# Nanobody variants against a Myxococcota cupin domain-containing protein

Target, a cupin domain-containing protein from Myxococcota: MPDQIDDIVALSPDVHSVLFENAAIRVLKVAVKPGAKVPMHTNPENINYVLKPGTLRLINPDQSFVDVSVSEGQVIPAPVGKHAVENVGETEVQTICIELKA

Starting nanobody (both chains numbered sequentially): QVQLQESGGGLVQAGGSLRLSCAASGNIEFIIYAGWYRQAPGKERELVASIFLNRITNYADSVKGRFTISRDNAKNTVYLQMNSLKPEDTAVYYCAALVLPAPDDGDDTITVEDYWGQGTQVTVSS

Computed backbone of the complex, before any changes:
């Protein structure tokens, strides 16, 4: 399956907004309200800094999933990858996401 | 609100070493990105080294293997270790940072801003 990078801001604008962008990175504010879903997408290599904690369900293409609790101040690096996301907790999860372009 | 102050520059002979420091002060929740840039007389400012979230470093080809960027989150300080210095490294070195400021009381607006230091001179004699 080809790993084309999706523009998550276009795909999920209610969750993602652009704070800063240059030739090397794009910085997003991510705000996932309780029950909110982000459709299946392929992310570039990225790093998230957690502003507000909670529990997110990461759903793989094969429909398996893992629930991940994230804590305020946590730094979470991730490689290029494909998943859907659901906020299965009771609080809004917020992060700053840094997408790497090269 | 945020201020960057470089230190550690000076005059050094070719083959020598210097360590630059960039101390950040002010309303800082987190430094997302920090970088060292340099500008020689009559030339454009160029990126020398950068670091994202303590983990991802990038170097100009001309300094790779000789320079190392690092940071100390407890001190909000970014370092540039410069080894095997050459006359071609002579320049004013500037620190820049992309900063997430600490939240204000009741203000949920998030702003990410660039900040620059005033520069520190590095001179490498042959």
């Amino acid at each position: 399956m080809p790993d084309q990078i999706d523009d998550i801001v276009a795909l999920s604008p209610d969750v993602h907004s652009v704070l800063f962008e240059n030739a090397a990175i794009r910085v997003l504010k991510v705000a996932v309200k309780p029950g909110a879903k982000v459709p299946m997408h392929t992310n570039p290599e990225n790093i998230n800094y957690v502003l507000k904690p909670g529990t997110l369900r990461l759903i793989n293409p094969d429909q398996s999933f893992v629930d991940v609790s994230v804590s305020e101040g946590q730094v979470i690096p991730a490689p290029v990858g494909k998943h859907a996301v659901e906020n299965v907790g009771e609080t809004e999860v917020q992060t700053i996401c840094i997408e790497l372009k090269a | 609100q945020v201020q960057l102050q470089e230190s550690g520059g000076g005059l050094v002979q070719a083959g020598g070493s210097l360590r630059l420091s960039c101390a950040a002060s002010g309303n800082i929740e987190f430094i997302i990105y920090a970088g060292w840039y340099r500008q020689a007389p009559g030339k454009e400012r160029e990126l020398v080294a950068s670091i994202f979230l303590n983990r991802i470093t990038n170097y100009a080809d001309s300094v790779k293997g000789r320079f190392t960027i690092s940071r100390d989150n407890a001190k909000n300080t970014v370092y540039l270790q410069m080894n095997s210095l050459k006359p071609e490294d002579t320049a004013v070195y500037y620190c820049a940072a992309l900063v997430l400021p600490a939240p204000d009381d009741g203000d949920d607006t998030i702003t990410v801003e660039d900040y620059w230091g005033q520069g520190t001179q590095v001179t490498v004699s042959s």

All structures and outcomes here were computed from predictions of the binding interface, not measured.

## F30T, I56L, L98P and D114S

There was reason to expect that F30T, I56L, L98P and D114S together weakened binding relative to the starting design, which remained the incumbent. Binder F30 had rested on target Y49 and binder L98 on target F20, while the other two positions only grazed the target. The variant could not be placed reliably, so its contacts offered no explanation.

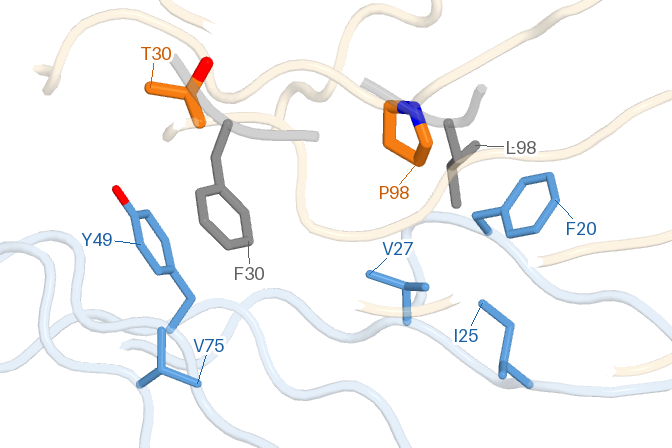
Binder L98P and F30T with target F20 and Y49, showing old side chains in gray, new ones in orange and target residues in blue. Only one of the repeated predictions is pictured each time, with dashes for its possible hydrogen bonds; the discussion ignores those that don't recur across predictions.

## F30V and L53I

The predicted effect of F30V with L53I was much stronger binding, and this variant became the incumbent. In CDR1, the smaller valine still reached target Y49. In CDR2, isoleucine kept target I47 and exchanged target I98 for Y49 and V75. Binder N54 also gained target I47, while binder R55 left target P77. Beta-branched side chains may have fitted better around the target tyrosine, though neither replacement was tested alone.

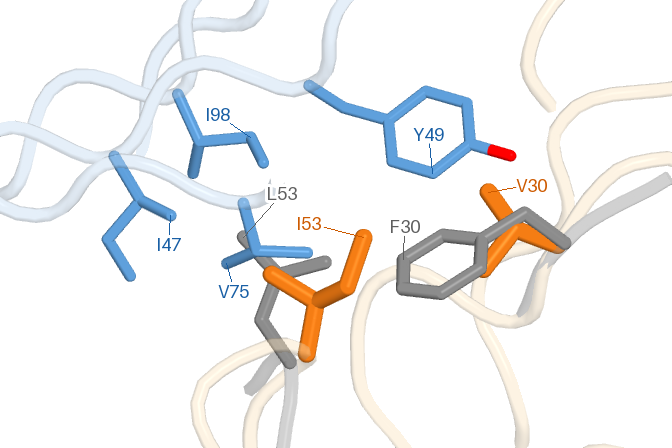
Binder L53I and F30V with target I47, Y49, V75 and I98.

## I32V, N54D, L100Y and I110L

Together, I32V, N54D, L100Y and I110L were predicted to destabilize the complex greatly, and the set was dropped. Binder Y100 kept target I96, added L19 and L51, and hydrogen-bonded to target K29. Binder L110, however, lost target K29 and only brushed L19. Binder V32 stayed on target I98, and binder D54 added target V75. The bulky tyrosine may have competed with binder position 110 for the same patch.

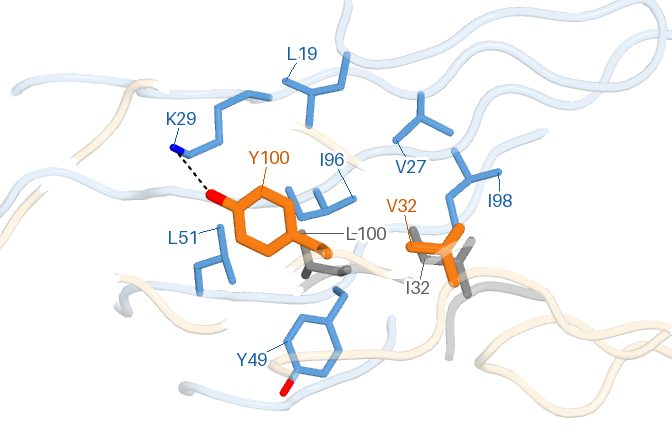
Binder L100Y and I32V with target L19, K29, L51, I96 and I98.

## N54D

Predicted binding after N54D alone was on par with that of the incumbent, which was retained. Aspartate lay against target I47, as the similarly sized asparagine had, and also reached target P77. This replacement therefore seemed unlikely to explain the previous loss by itself.

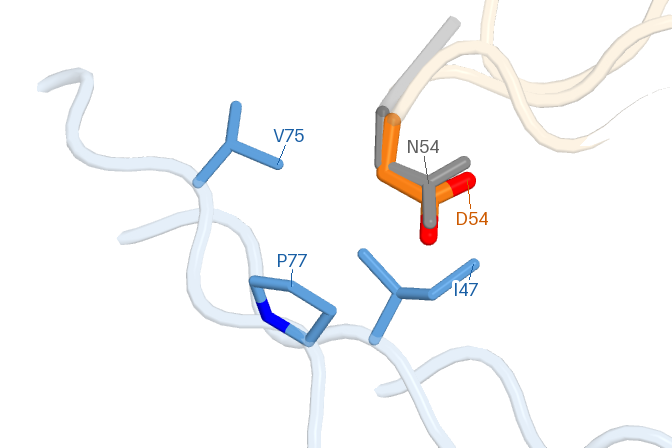
Binder N54D with target I47, V75 and P77.

## I53V

The modelled interface with I53V was likely worse than the incumbent's, so isoleucine stayed. Binder I53 had spanned target I47, Y49 and V75, whereas valine reached only V75. One carbon shorter, it was probably too small to cover this hydrophobic patch.

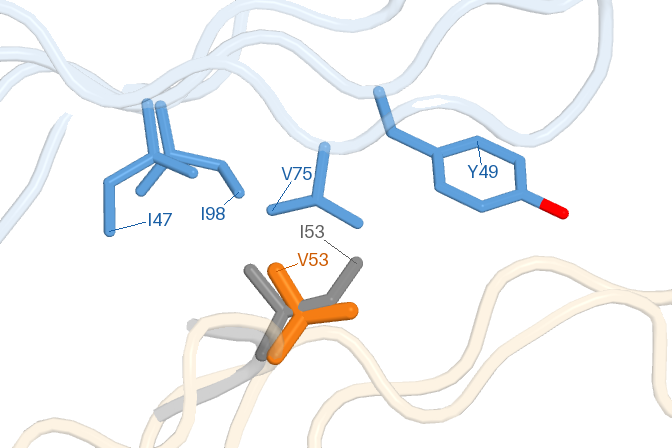
Binder I53V with target I47, Y49 and V75.

## I53M

I53M was expected to make binding weaker, and it was not kept. Methionine retained target I47, Y49 and V75 and added I98, but binder N54 lost target I47 and binder L100 lost target I96. Reach alone appeared insufficient: the longer, more flexible chain may have cost more to order, or shifted the surrounding fit.

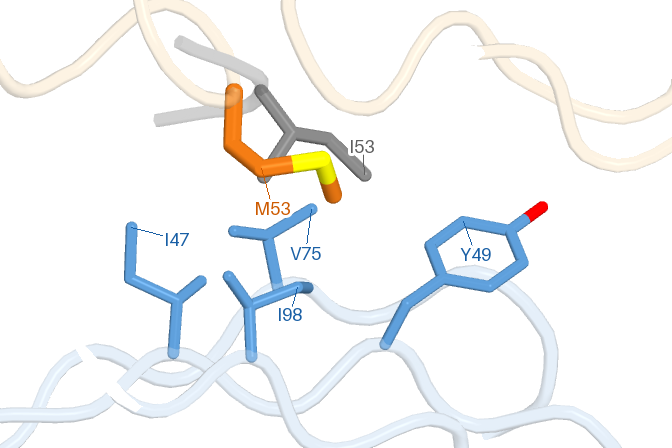
Binder I53M with target I47, Y49, V75 and I98.

## D108W and I110V

The predicted effect of D108W with I110V was neither stronger nor weaker binding, and the incumbent stood. In CDR3, D108 had only skimmed target K29. The tryptophan lay against target L51 and K52 and hydrogen-bonded to K29 through its own backbone. Binder V110 preserved the contacts with target L19 and K29. The contacts did not explain why the additions brought no net benefit.

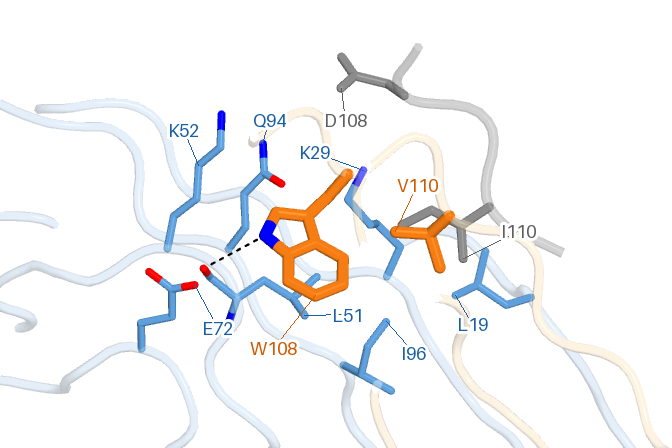
Binder I110V and D108W with target L19, K29, L51 and K52.

## I110L

On its own, I110L was predicted to stabilize the complex, and it was carried forward. Leucine met target L19 and K29 just as isoleucine had. With the partners unchanged, the gain plausibly came from shape: branching farther from the backbone may have suited the target leucine and the aliphatic stem of the lysine. The earlier combined variant had concealed this benefit.

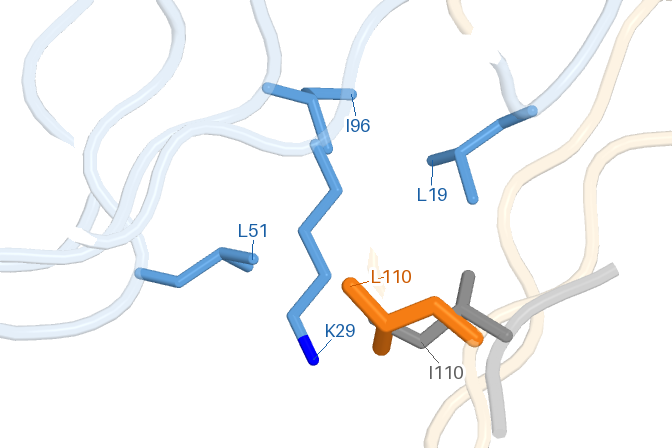
Binder I110L with target L19 and K29.

## F52L, N54D, V99I and D114E

Modelled binding after F52L, N54D, V99I and D114E was better than the incumbent's, and all four were adopted. Binder F52 had touched target I25, I47 and L100, and leucine kept only the last. Meanwhile, binder Y33 settled against target I25 and formed a hydrogen bond to target N22.

Binder D54 stayed on target I47, binder position 99 still had no lasting contact, and binder E114 touched target F20 more lightly than aspartate had. Removing the phenyl ring may have made room for binder Y33, but no single replacement could be credited.

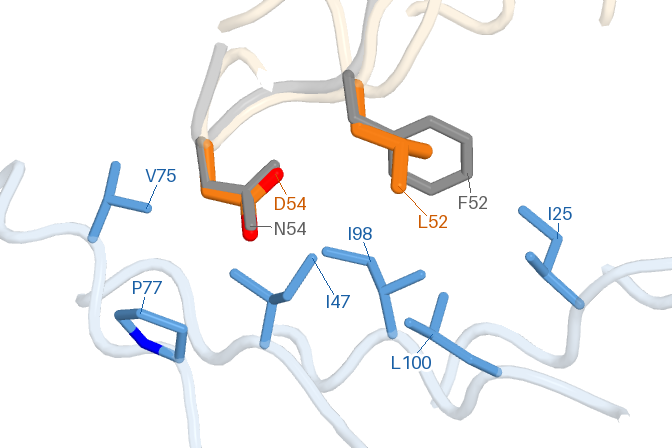
Binder F52L and N54D with target I25, I47 and L100.

## E29I, V30I, Y33A and P101F

With E29I, V30I, Y33A and P101F, the modelled interface was likely worse than the incumbent's, and the variant was set aside. Binder A33 lost target N22 and I25, and binder I29 gave up a hydrogen bond to target Y49, only grazing Y49 and L51. Binder I30 kept target Y49, binder F101 found no steady partner, and binder L110 left target L19. Removal of the binder's tyrosine was one plausible cause.

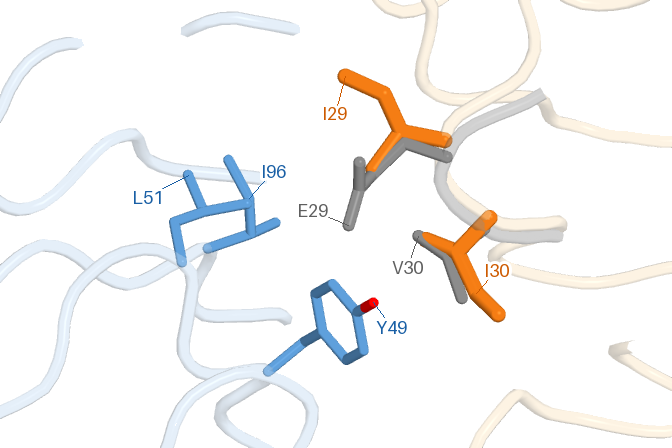
Binder E29I and V30I with target Y49 and L51.

## L100E and V112M

L100E with V112M was expected to make binding much weaker, and neither was kept. Binder E100 still lay against target I96, and binder M112 added target V27 to L19 and F20. Although CDR2 gained contacts, the hydrogen bonds from binder E29 to target Y49 and from binder Y33 to target N22 disappeared. A carboxylate beside a hydrophobic isoleucine probably paid a desolvation cost, though the longer methionine may also have disturbed the fit.

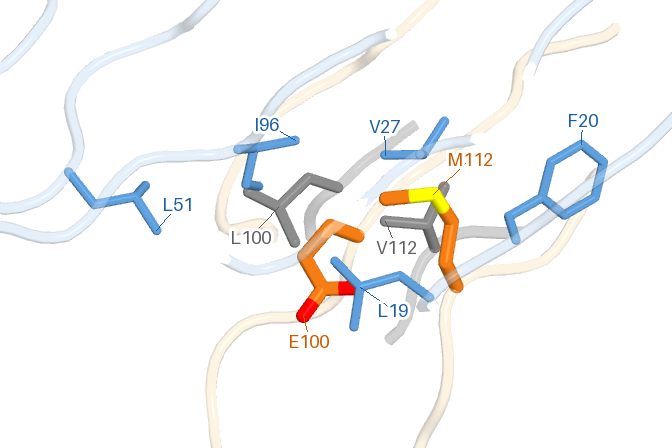
Binder V112M and L100E with target L19, F20, V27 and I96.

## E29Y, Y33M, L98Q and L110V

For E29Y, Y33M, L98Q and L110V, the predicted effect was far weaker binding, leaving the incumbent in place. Binder Y29 left target Y49 and hydrogen-bonded to the backbone of target L51. Binder M33 kept target I25 but lost the bond to N22, binder Q98 put a polar amide against target F20, and binder V110 lost target L19. Several penalties may have accumulated.

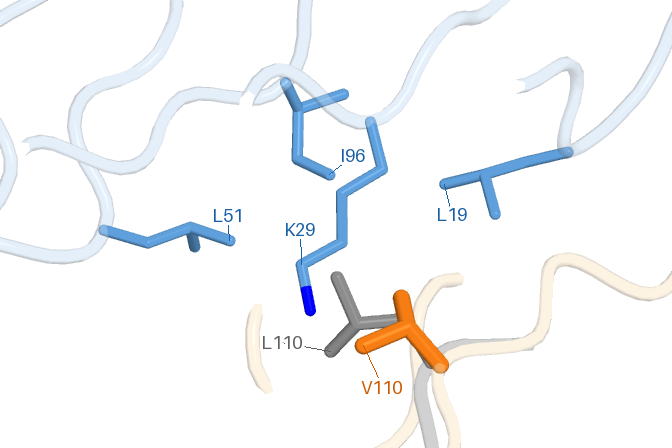
Binder L110V with target L19 and K29.

## I32F, D54P, L100V and L110M

The combination of I32F, D54P, L100V and L110M was computed to destabilize the complex severely and was discarded. The original residues had contacted target I98, I47, I96 and the L19/K29 pair, respectively. No dependable arrangement of the new complex emerged, so the loss could not be traced to particular contacts.

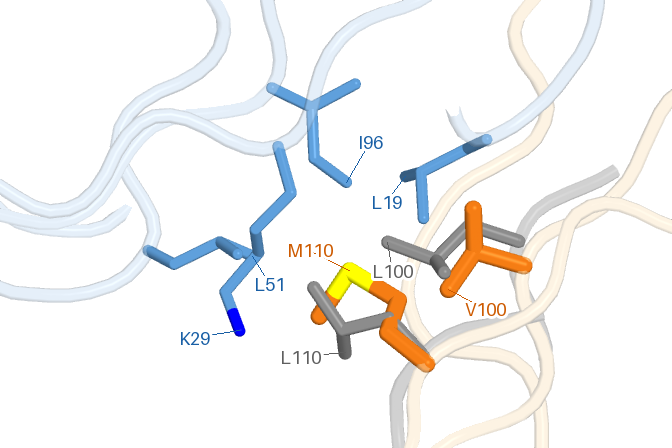
Binder L110M and L100V with target L19, K29 and I96.

## V30G

Expected binding after V30G was far worse than the incumbent's, so valine remained. Glycine lost the contact with target Y49. Binder E29 also ceased to nestle against target Y49 and L51, and binder Y33 lost its bond to target N22. New CDR2 contacts with target I98 and P77 did not compensate. Valine probably both covered the target tyrosine and steadied CDR1, which glycine would leave more flexible.

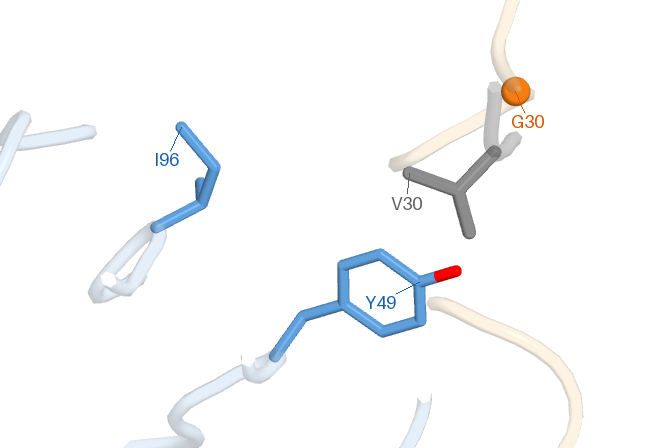
Binder V30G with target Y49 and I96.

## I32L and D54E

The modelled interface with I32L and D54E was likely much worse than the incumbent's, and the pair was dropped. Binder L32 added target I96 to I98, and binder L52 also reached target I98. However, binder E54 left target I47 and only brushed V75, while binder Y33 lost target N22 and I25. Either altered side chain may have shifted the loops enough to displace that tyrosine.

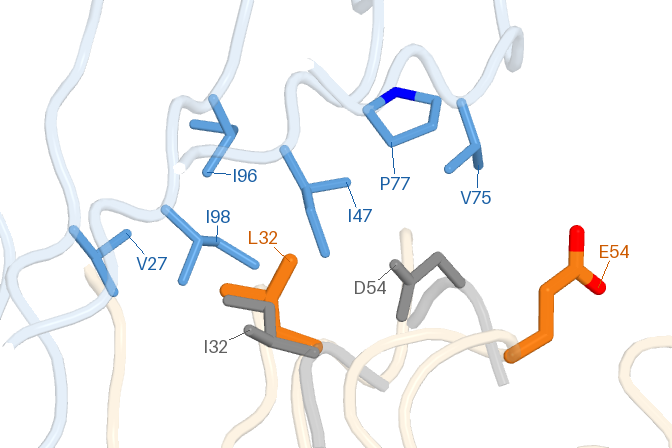
Binder I32L and D54E with target I47, V75, I96 and I98.

## L100G

L100G in the binder was expected to make binding much weaker, and leucine was retained. Glycine lost target I96, which binder P101 took up. Binder P103 moved against target Y49 and L51, while binder E29 lost both. CDR3 apparently rearranged around the vacancy, with the prolines making poor substitutes for the leucine.

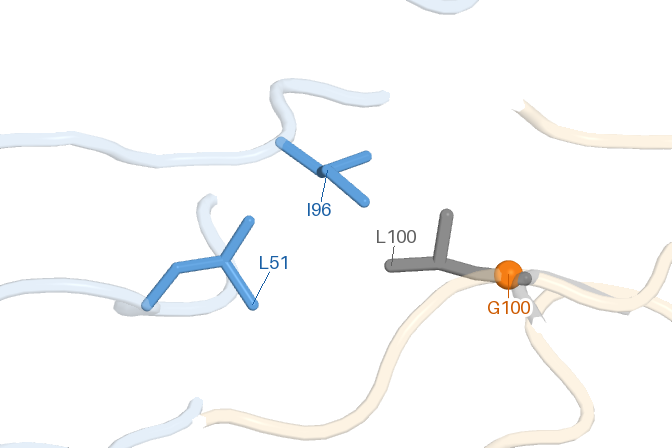
Binder L100G with target L51 and I96.

## Y33D and E114K

The predicted effect of Y33D with E114K was a large weakening of binding, and neither was adopted. Binder D33 held neither target N22 nor I25, and binder K114 lost the faint contact with target F20, although binder I53 gained target I98. Aspartate probably lacked the reach and nonpolar surface of tyrosine, but the charge reversal at binder position 114 could also have contributed.

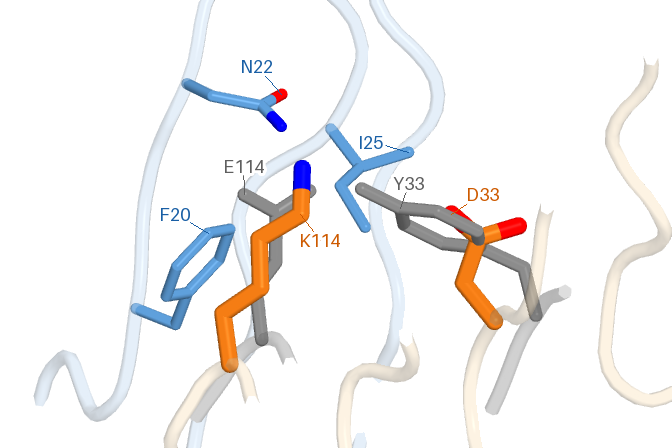
Binder Y33D and E114K with target F20, N22 and I25.

## E29Y and E114M

Together, E29Y and E114M were predicted to destabilize the complex greatly, and the incumbent stood. Binder Y29 kept target L51 but lost Y49, and binder M114 made no lasting contact. Binder Y33, though unchanged, came away from target N22 and I25. A bulky ring at binder position 29 may have displaced CDR1, but it was not tested alone.

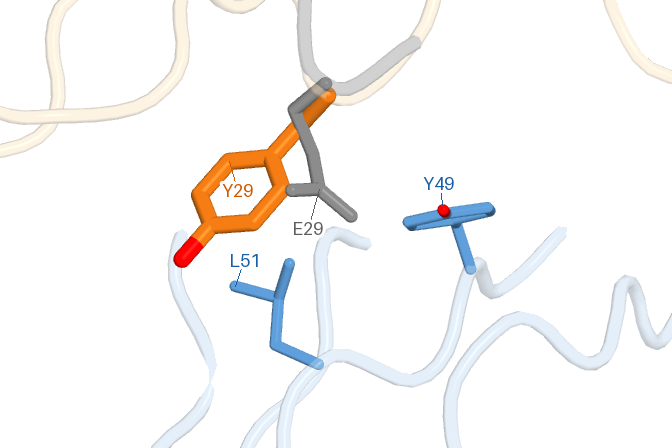
Binder E29Y with target Y49 and L51.

## E29V

Predicted binding after E29V was about level with the incumbent's, so glutamate stayed. Valine gave up the hydrogen bond to target Y49 and only skimmed Y49 and L51. Those contacts thus appeared dispensable, and their loss alone was unlikely to explain the earlier declines.

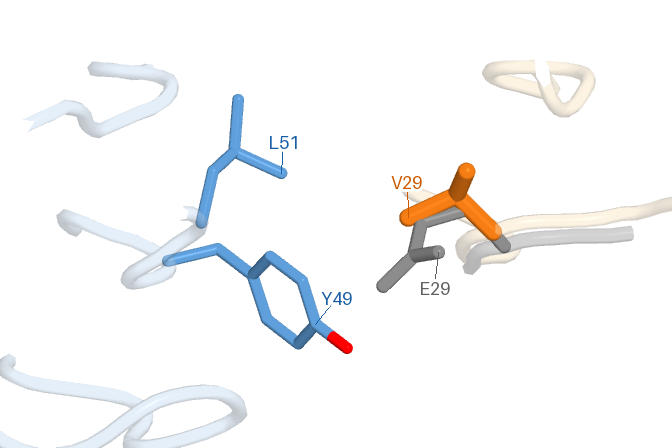
Binder E29V with target Y49 and L51.

## Final design

The best design carried F30V, F52L, L53I, N54D, V99I, I110L and D114E. It was predicted to bind far better than the starting nanobody, with a confidently modelled interface.

Final sequence: QVQLQESGGGLVQAGGSLRLSCAASGNIEVIIYAGWYRQAPGKERELVASILIDRITNYADSVKGRFTISRDNAKNTVYLQMNSLKPEDTAVYYCAALILPAPDDGDDTLTVEEYWGQGTQVTVSS

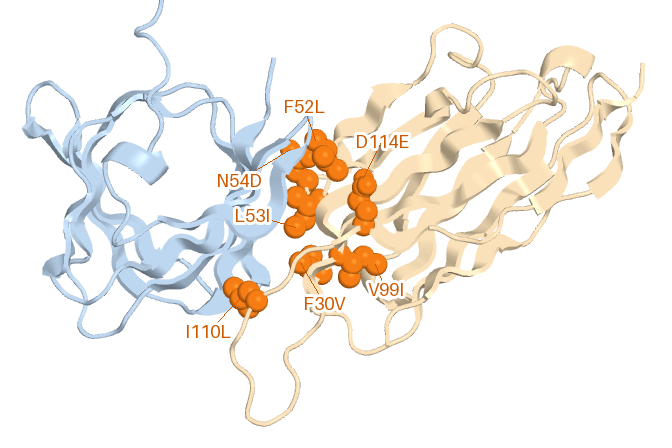
The whole final complex, with the target in pale blue, the binder in pale orange and side chains that differ from the start as orange spheres.

## What this target wants from a binder

The predictions favored medium-sized aliphatic side chains against the target's largely hydrophobic strands. Single replacements gave the clearest support for binder V30 on target Y49, binder I53 across target I47, Y49 and V75, binder L100 on target I96, and binder L110 on target L19 and K29. Shape appeared to matter, since isoleucine surpassed valine and methionine at binder position 53, and leucine surpassed isoleucine at 110.

With less direct support, they favored binder I32 on target I98, binder L52 on target L100, binder L98 on target F20, and binder V112 on target L19 and F20. They also favored tyrosine at binder position 33, lying on target I25 and hydrogen-bonding to N22; every variant that lost this bond fared worse. Binder position 54 accepted asparagine or aspartate, and 29 accepted glutamate or valine.

The predictions argued against glycine at binder positions 30 and 100. Combinations containing glutamate or tyrosine at binder position 100, tyrosine at 29, or proline at 54 or 98 also fared poorly, though those replacements were never isolated. Overall, the predictions favored preserving a close hydrophobic fit over adding contacts with larger side chains.